The site on this EthD domain-containing protein posed a mixed chemical problem. It offered a β-sheet face rich in isoleucine, valine and phenylalanine, a strand edge available for backbone hydrogen bonds, and surrounding loops in which aromatic and polar side chains lay close together. A binder had to cover the nonpolar surface while leaving the polar groups either paired or in water.

Target sequence: MPAIFIACYPRPADGKYRFDLEYYLKTHMPMQLRIHGPYGMRSYHVIKPTEESPYVVQTVEFWDSVEGIEKGLADSEGTQALYDDIKNYTDITNAFPIKAEVKGSYLEPNFQIQ

The starting design was a 73-residue minibinder: MSELVEIEFISPEEALRRYGEPFVLQIEFPASYPERYKQGLEDVAAALAAENGLRYGTSSDDERVRIRIYRKQ

Modelled complex:
Amino acid sequence: MPAIFIACYPRPADGKYRFDLEYYLKTHMPMQLRIHGPYGMRSYHVIKPTEESPYVVQTVEFWDSVEGIEKGLADSEGTQALYDDIKNYTDITNAFPIKAEVKGSYLEPNFQIQ
Amino acid sequence: MSELVEIEFISPEEALRRYGEPFVLQIEFPASYPERYKQGLEDVAAALAAENGLRYGTSSDDERVRIRIYRKQ
């Protein structure tokens, strides 16, 4: 079953944080796609929620399966490289994942996932 | 498993037949999940809906939360 992985970066309570979106988009996310692509990661789509949101960034990733997500995370060398890179774009330390199974595969011809 | 979030991409015609509403995406998860799941998934749905000029809505019962993105009217 296809899967979606959502990385959620919570807004700090004091409103003070660093998130380098340019580095994230140009360096970190391409690195994850390279490292996790062999396990089924196919795409990533970065969302900047509004100021009212409890999150400052959410990244939606499409994967071939939940099993692939689990195997990618279990690649301790590749995943450690991704963890070691976090300091280069953010000081947020409590990001968490949401994992979803995808049922059905129909998309409206005009429905965009960007 | 029941601990995962479920996301369904569906035609509005099929959604109408199966669920009684013409939506194109549904996010569904247990109502017992932490509030941050609902908040996080509503933000994702809001962004996807806005990107497509669509509306979204949330409903729940004692067991499940459902977030739906509706077809254009």

In this design, the binder's first strand paired with the target's edge strand from Lys99 to Lys103, its second helix lay across the sheet, and several of its side chains gathered around target Phe111. Nothing was measured: structures were computed, and each mutation's effect was inferred from how a prediction model rated the interface. Each variant was made from, and compared with, the best design up to that point, called the reference.

## Variant 1: Leu25Ile

Leu25Ile, in the binder's second strand, was predicted to weaken binding. Isoleucine lay against target Phe111, as leucine had. Elsewhere, binder Phe9 lost contact with target Leu107 and Ile113, and binder Val5 with target Ile98. Moving the side-chain branch closer to the backbone may have shifted how the neighbouring strand sat on the target.

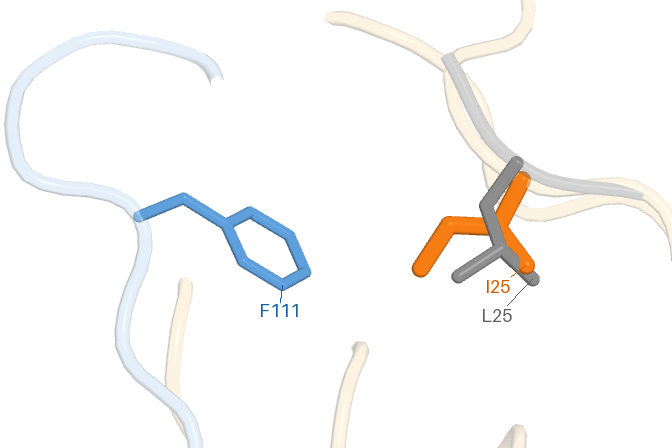
Leu25Ile beside target Phe111, with the old side chain in gray, the new one in orange and the target in blue. Here and below, any dashes link polar atoms that lie close in one sampled model; the description keeps to bonds found in a majority of the models.

## Variant 2: Asn52His

Predicted affinity decreased with Asn52His, at the end of the binder's second helix. Asparagine had touched target Phe111 and Gln112 and hydrogen-bonded to the Gln112 backbone. Histidine kept these interactions and added a bond to the backbone of target Asn110, but binder Glu51 lost its packing and hydrogen bond with target Gln114. The larger ring may have gained its new bond at its neighbour's expense.

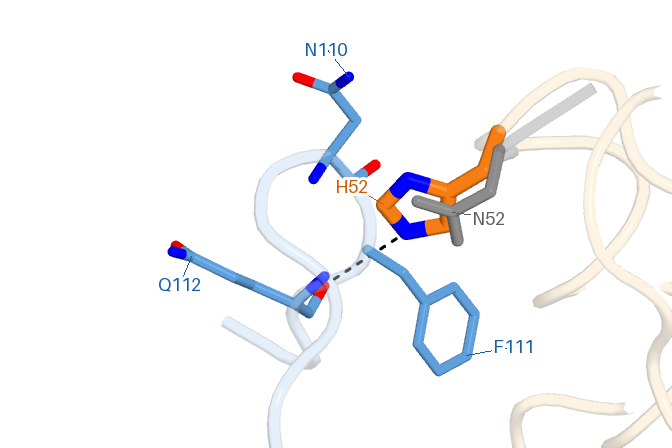
Asn52His with target Asn110, Phe111 and Gln112.

## Variant 3: Pro12Val and Tyr19Glu

Together, Pro12Val and Tyr19Glu in the binder's first helix gave a large predicted loss. Pro12 had only grazed target Glu108, and Tyr19 target Lys103, yet the variant could not be placed reliably on the target. Such marginal contacts did not explain the result. The helix may have depended on these residues for its shape, and the effects of the two mutations could not be separated.

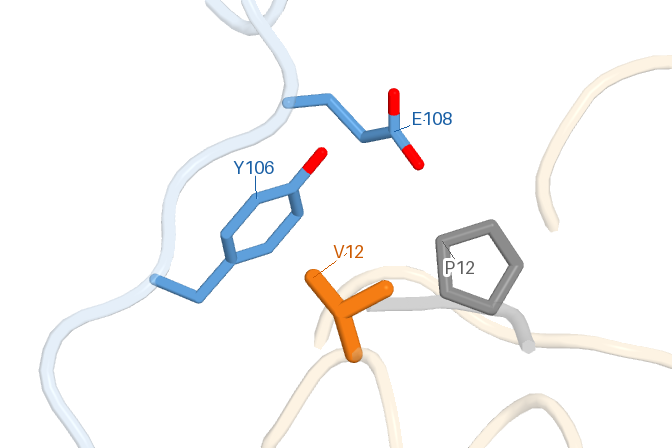
Pro12Val near target Tyr106 and Glu108, with the variant superimposed on the earlier design's pose.

## Variant 4: Val24Ala

Val24Ala, in the second strand, made a much poorer predicted binder. Valine had rested against target Glu108 and Phe111, whereas with alanine the model found no convincing bound arrangement. Trimming the side chain to a methyl group probably left a gap in the nonpolar surface around the Phe111 ring, and alanine also favors strands less than valine does.

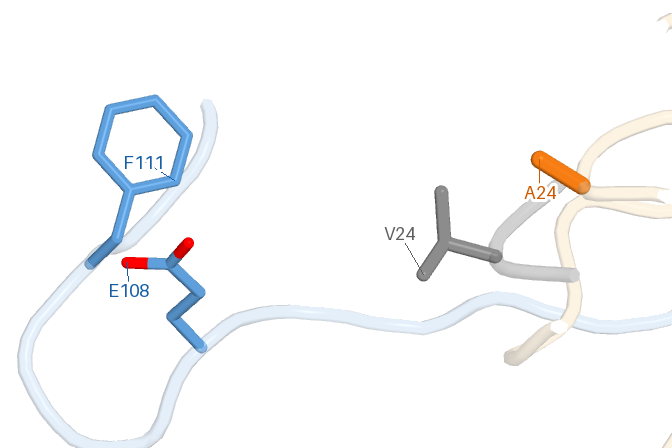
Val24Ala next to target Glu108 and Phe111.

## Variant 5: Arg36Leu

A predicted loss followed Arg36Leu in the binder's second helix. Arginine had lain against target Phe96 while its backbone hydrogen-bonded to target Tyr55. Leucine preserved both interactions and added packing with target Pro54 and Tyr55. However, binder Phe9 parted from target Ile4, and binder Glu51 lost its bond to the backbone of target Gln114, suggesting that the extra local packing came with a poorer fit elsewhere.

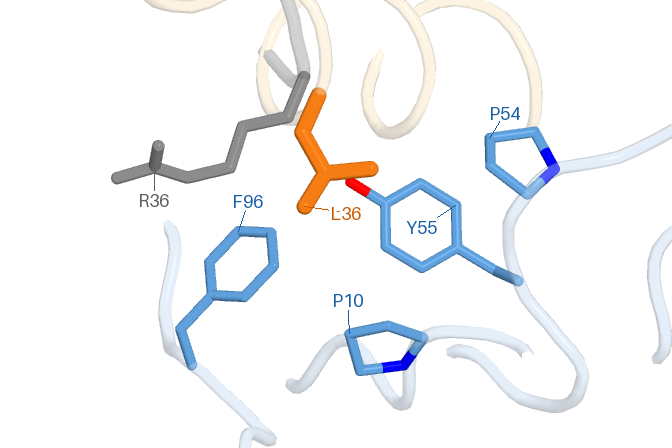
Arg36Leu among target Pro10, Pro54, Tyr55 and Phe96.

## Variant 6: Asp43His

Asp43His, midway along the binder's second helix, was predicted to weaken binding greatly. Aspartate had formed a hydrogen bond with target Ser53. Histidine instead leaned on target Ser53, Pro54 and Tyr55 without that bond, and binder Gln39 lost touch with Pro54. A compact carboxylate, which is a good hydrogen-bond acceptor, seemed to suit this loop better than a bulky ring.

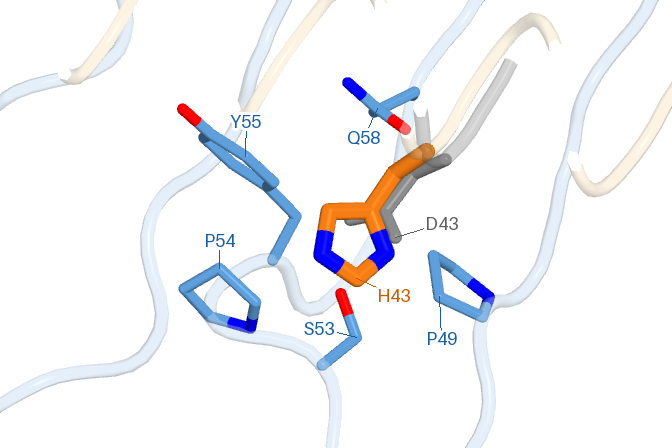
Asp43His with target Pro49, Ser53, Pro54, Tyr55 and Gln58.

## Variant 7: Arg36Tyr

With Arg36Tyr in the second helix, the design was a poorer predicted binder. Tyrosine reproduced arginine's contact with target Phe96 and its backbone hydrogen bond to target Tyr55, while the distant binder Leu25 came away from target Phe111. The local contacts offered no explanation, although tyrosine, like leucine before it, removed a positive charge and a long, flexible chain.

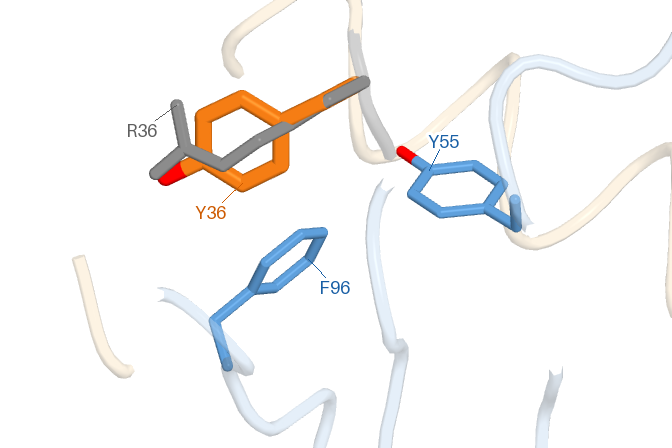
Arg36Tyr beside target Tyr55 and Phe96.

## Variant 8: Tyr37Lys

Tyr37Lys, also in the binder's second helix, was predicted to strengthen binding. Tyrosine had contacted only target Ile98. Lysine kept that contact, reached target Phe96 and hydrogen-bonded to the backbone of target Pro97. Its methylene chain could plausibly cover the nonpolar side chains while its amine met a backbone carbonyl.

Other contacts shifted too. Binder Glu8 gained a salt bridge with target Lys103, and binder Glu6 came close to the like-charged target Glu101. Binder Phe9 exchanged target Phe62 for Phe111, while binder Val5 and Val44 lost target Ile98 and Val60, respectively. This variant replaced the starting design as the reference.

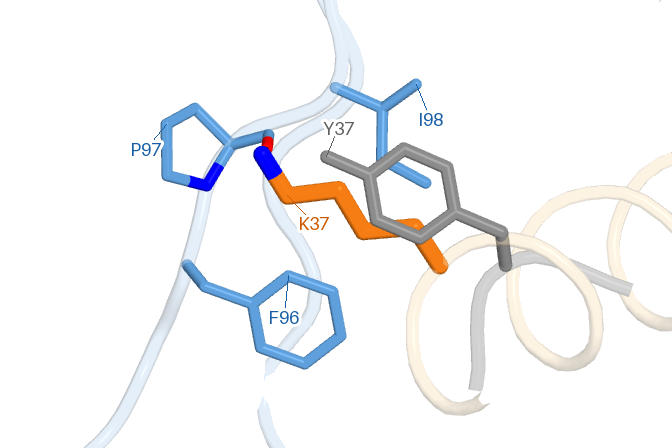
Tyr37Lys alongside target Phe96, Pro97 and Ile98.

## Variant 9: Arg36Gln

Predicted affinity decreased sharply with Arg36Gln in the binder's second helix. In the reference, arginine touched target Pro10 and Phe96 and kept its backbone bond to target Tyr55. Glutamine left the binder's placement uncertain. Like leucine and tyrosine, it lacked the positive charge, and it also offered less nonpolar surface. That might account for the larger loss, though the reference had changed in between.

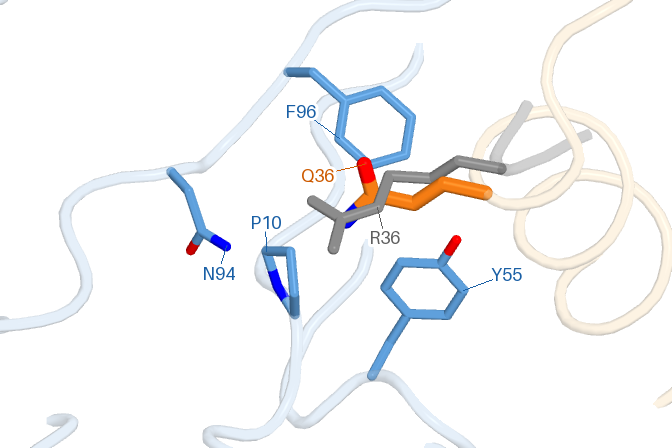
Arg36Gln with target Pro10, Tyr55, Asn94 and Phe96.

## Variant 10: Arg36Gln and Gln39Glu

Combining Arg36Gln with Gln39Glu, a helical turn further along the binder, produced a large predicted loss. Gln39 had sat against target Pro54, and Arg36 against target Pro10 and Phe96, but no dependable complex emerged for the variant. Arg36Gln had done the same alone, so the result showed only that Gln39Glu did not rescue it.

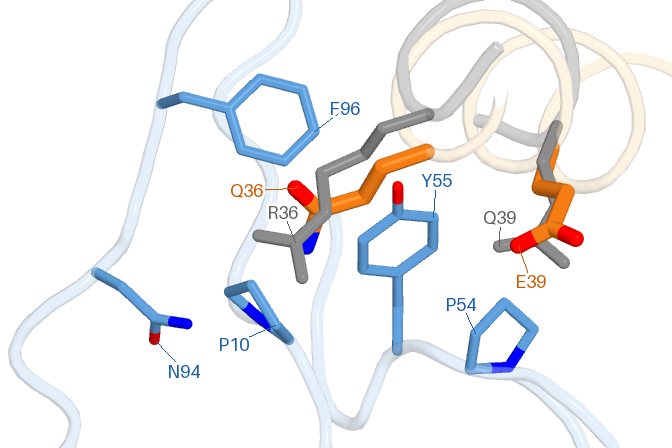
Arg36Gln and Gln39Glu with target Pro10, Pro54, Tyr55, Asn94 and Phe96.

## Variant 11: Tyr19Asn

Tyr19Asn, in the first helix, yielded a far poorer predicted binder. Tyrosine had merely brushed target Lys103, so the contacts did not account for the model's failure to settle on a bound position. Both variants that replaced Tyr19 with a smaller polar residue fared badly, which hinted that the ring supported the binder's own fold.

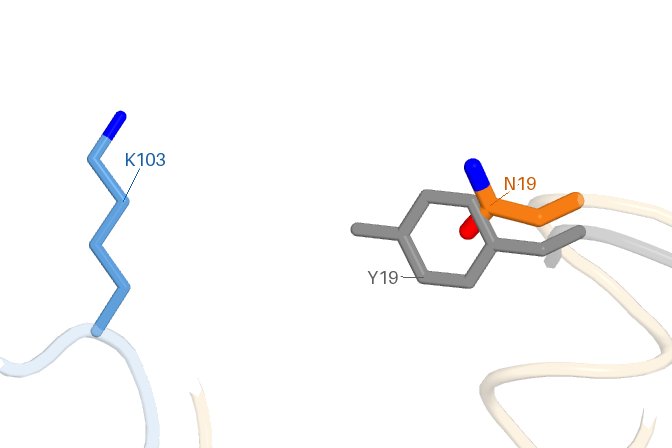
Tyr19Asn near target Lys103.

## Variant 12: Ala47Leu

The mutation Ala47Leu, in the binder's second helix, was predicted to weaken binding severely. Alanine's methyl group had fitted against target Ile47, and with leucine no trustworthy complex was obtained. The helix probably passed too close to the sheet here to admit a large side chain, even a hydrophobic one.

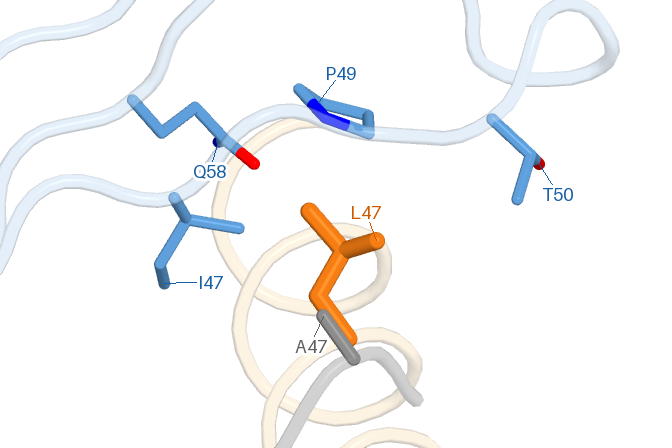
Binder Ala47Leu with target Ile47, Pro49, Thr50 and Gln58.

## Variant 13: Gly40Ala

Predicted affinity increased with Gly40Ala in the binder's second helix. Glycine had made backbone hydrogen bonds to target Tyr55 and Gln58. Alanine kept only the bond to Gln58, but nestled against target Tyr55 and Phe96. The added methyl group likely filled a small space by the aromatic rings, and may also have steadied the helix.

Binder Phe9 regained target Phe62. Meanwhile, binder Pro12 and Gln39 lost contact with target Glu108 and Pro54, respectively, and binder Arg36 lost its backbone bond to Tyr55. Gly40Ala joined Tyr37Lys in the reference.

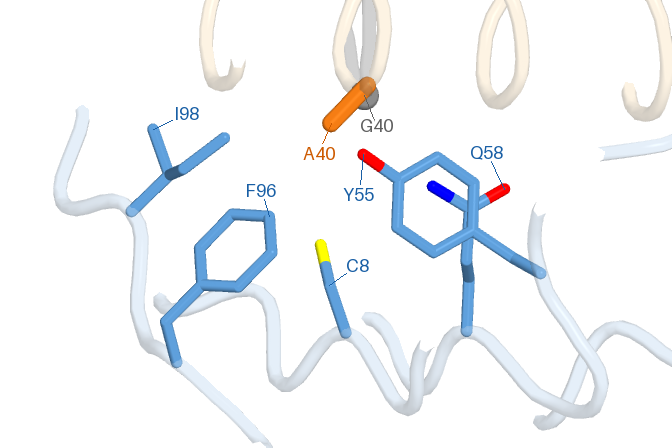
Gly40Ala among target Cys8, Tyr55, Gln58, Phe96 and Ile98.

## Variant 14: Ser11Thr and Leu41Lys

Ser11Thr in a binder loop and Leu41Lys in the second helix together caused a steep decrease in predicted affinity. In the reference, Ser11 had no consistent target contact, while Leu41 lay against target Ile98. The variant had no well-defined position on the target. Burying a charge against the nonpolar sheet was a plausible cause, but neither mutation was tested alone.

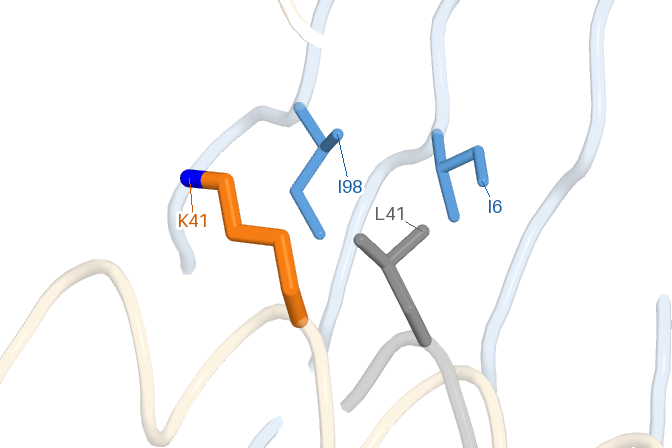
Leu41Lys with target Ile6 and Ile98.

## Variant 15: Asn52Val

Asn52Val, at the end of the binder's second helix, brought a large predicted loss. Asparagine only skimmed target Phe111 and Gln112 in this reference, yet valine left the binding mode unresolved. Those light contacts explained little. Valine could not offer the side-chain hydrogen bond seen earlier with both asparagine and histidine, and its β-branch may have suited the helix end poorly.

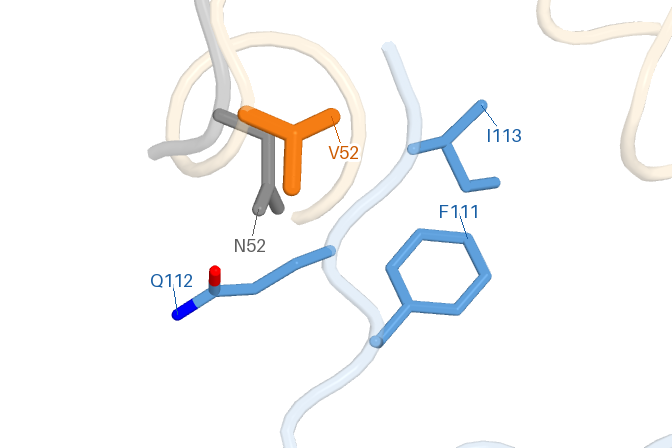
Asn52Val beside target Phe111, Gln112 and Ile113.

## Variant 16: Glu6Thr and Ala47Ser

Glu6Thr in the first strand, paired with Ala47Ser in the second helix, made a better predicted binder. Binder Glu6 had formed a salt bridge with target Lys103 but also sat near the negative charge of target Glu101. Threonine rested against Lys103 with neither charge interaction, and serine kept alanine's contact with target Ile47.

Binder Gln39 recovered its contact with target Pro54, and binder Asp43 its hydrogen bond to target Ser53, while binder Phe9 lost target Phe62. Relief of repulsion and threonine's preference for strands may have helped, but the gain could not be assigned to either mutation. Both were carried forward.

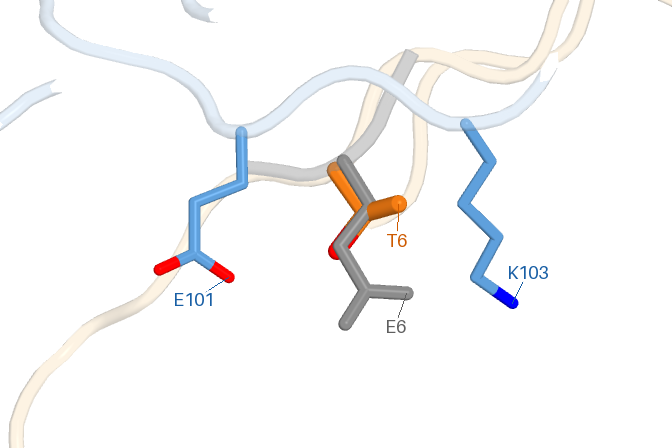
Glu6Thr with target Glu101 and Lys103.

## The final design and what the target favored

The best design carried Glu6Thr, Tyr37Lys, Gly40Ala and Ala47Ser. It was a far better predicted binder than the start, and its interface was modelled with confidence.

Final sequence: MSELVTIEFISPEEALRRYGEPFVLQIEFPASYPERKKQALEDVAASLAAENGLRYGTSSDDERVRIRIYRKQ

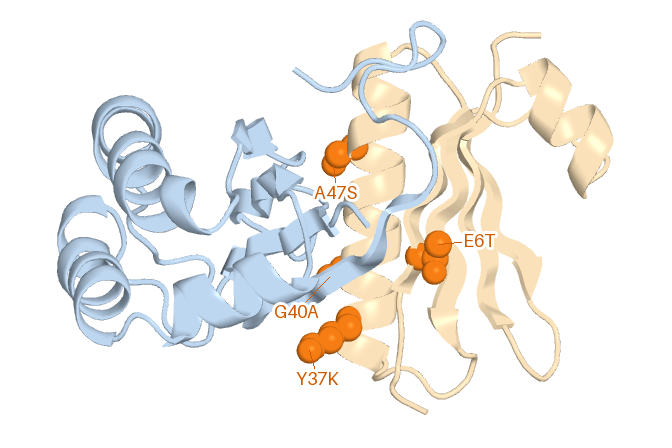
The whole final complex, with the target in pale blue, the binder in pale orange and the side chains that differ from the start as orange spheres.

The predictions favored a binder strand whose Val5, Ile7 and Phe9 paired with the backbone of target Glu101 and Lys103 while covering nearby nonpolar residues. A neutral threonine suited binder position 6, at least alongside Ser47. Around target Phe111, the favored design kept a hydrophobic cluster of binder Phe9, Val24, Leu25, Leu48, Leu54 and Ile69, with Asn52 bonding to the adjacent target backbone. Shrinking Val24, moving the branch of Leu25 or replacing Asn52 lowered predicted affinity.

Along the binder's second helix, the predictions favored long, positively charged side chains at 36 and 37, arginine and lysine, against target Phe96. They also favored alanine at 40, a hydrogen-bonding aspartate at 43 and a small residue at 47, with nonpolar Leu41 and Val44 retained over the sheet. They argued against bulk at 43 or 47, against losing Tyr19 despite its slight target contact and, less certainly, against a charge at 41. Extra local contacts were not enough for a predicted gain, since several variants made them while losing others elsewhere on the interface.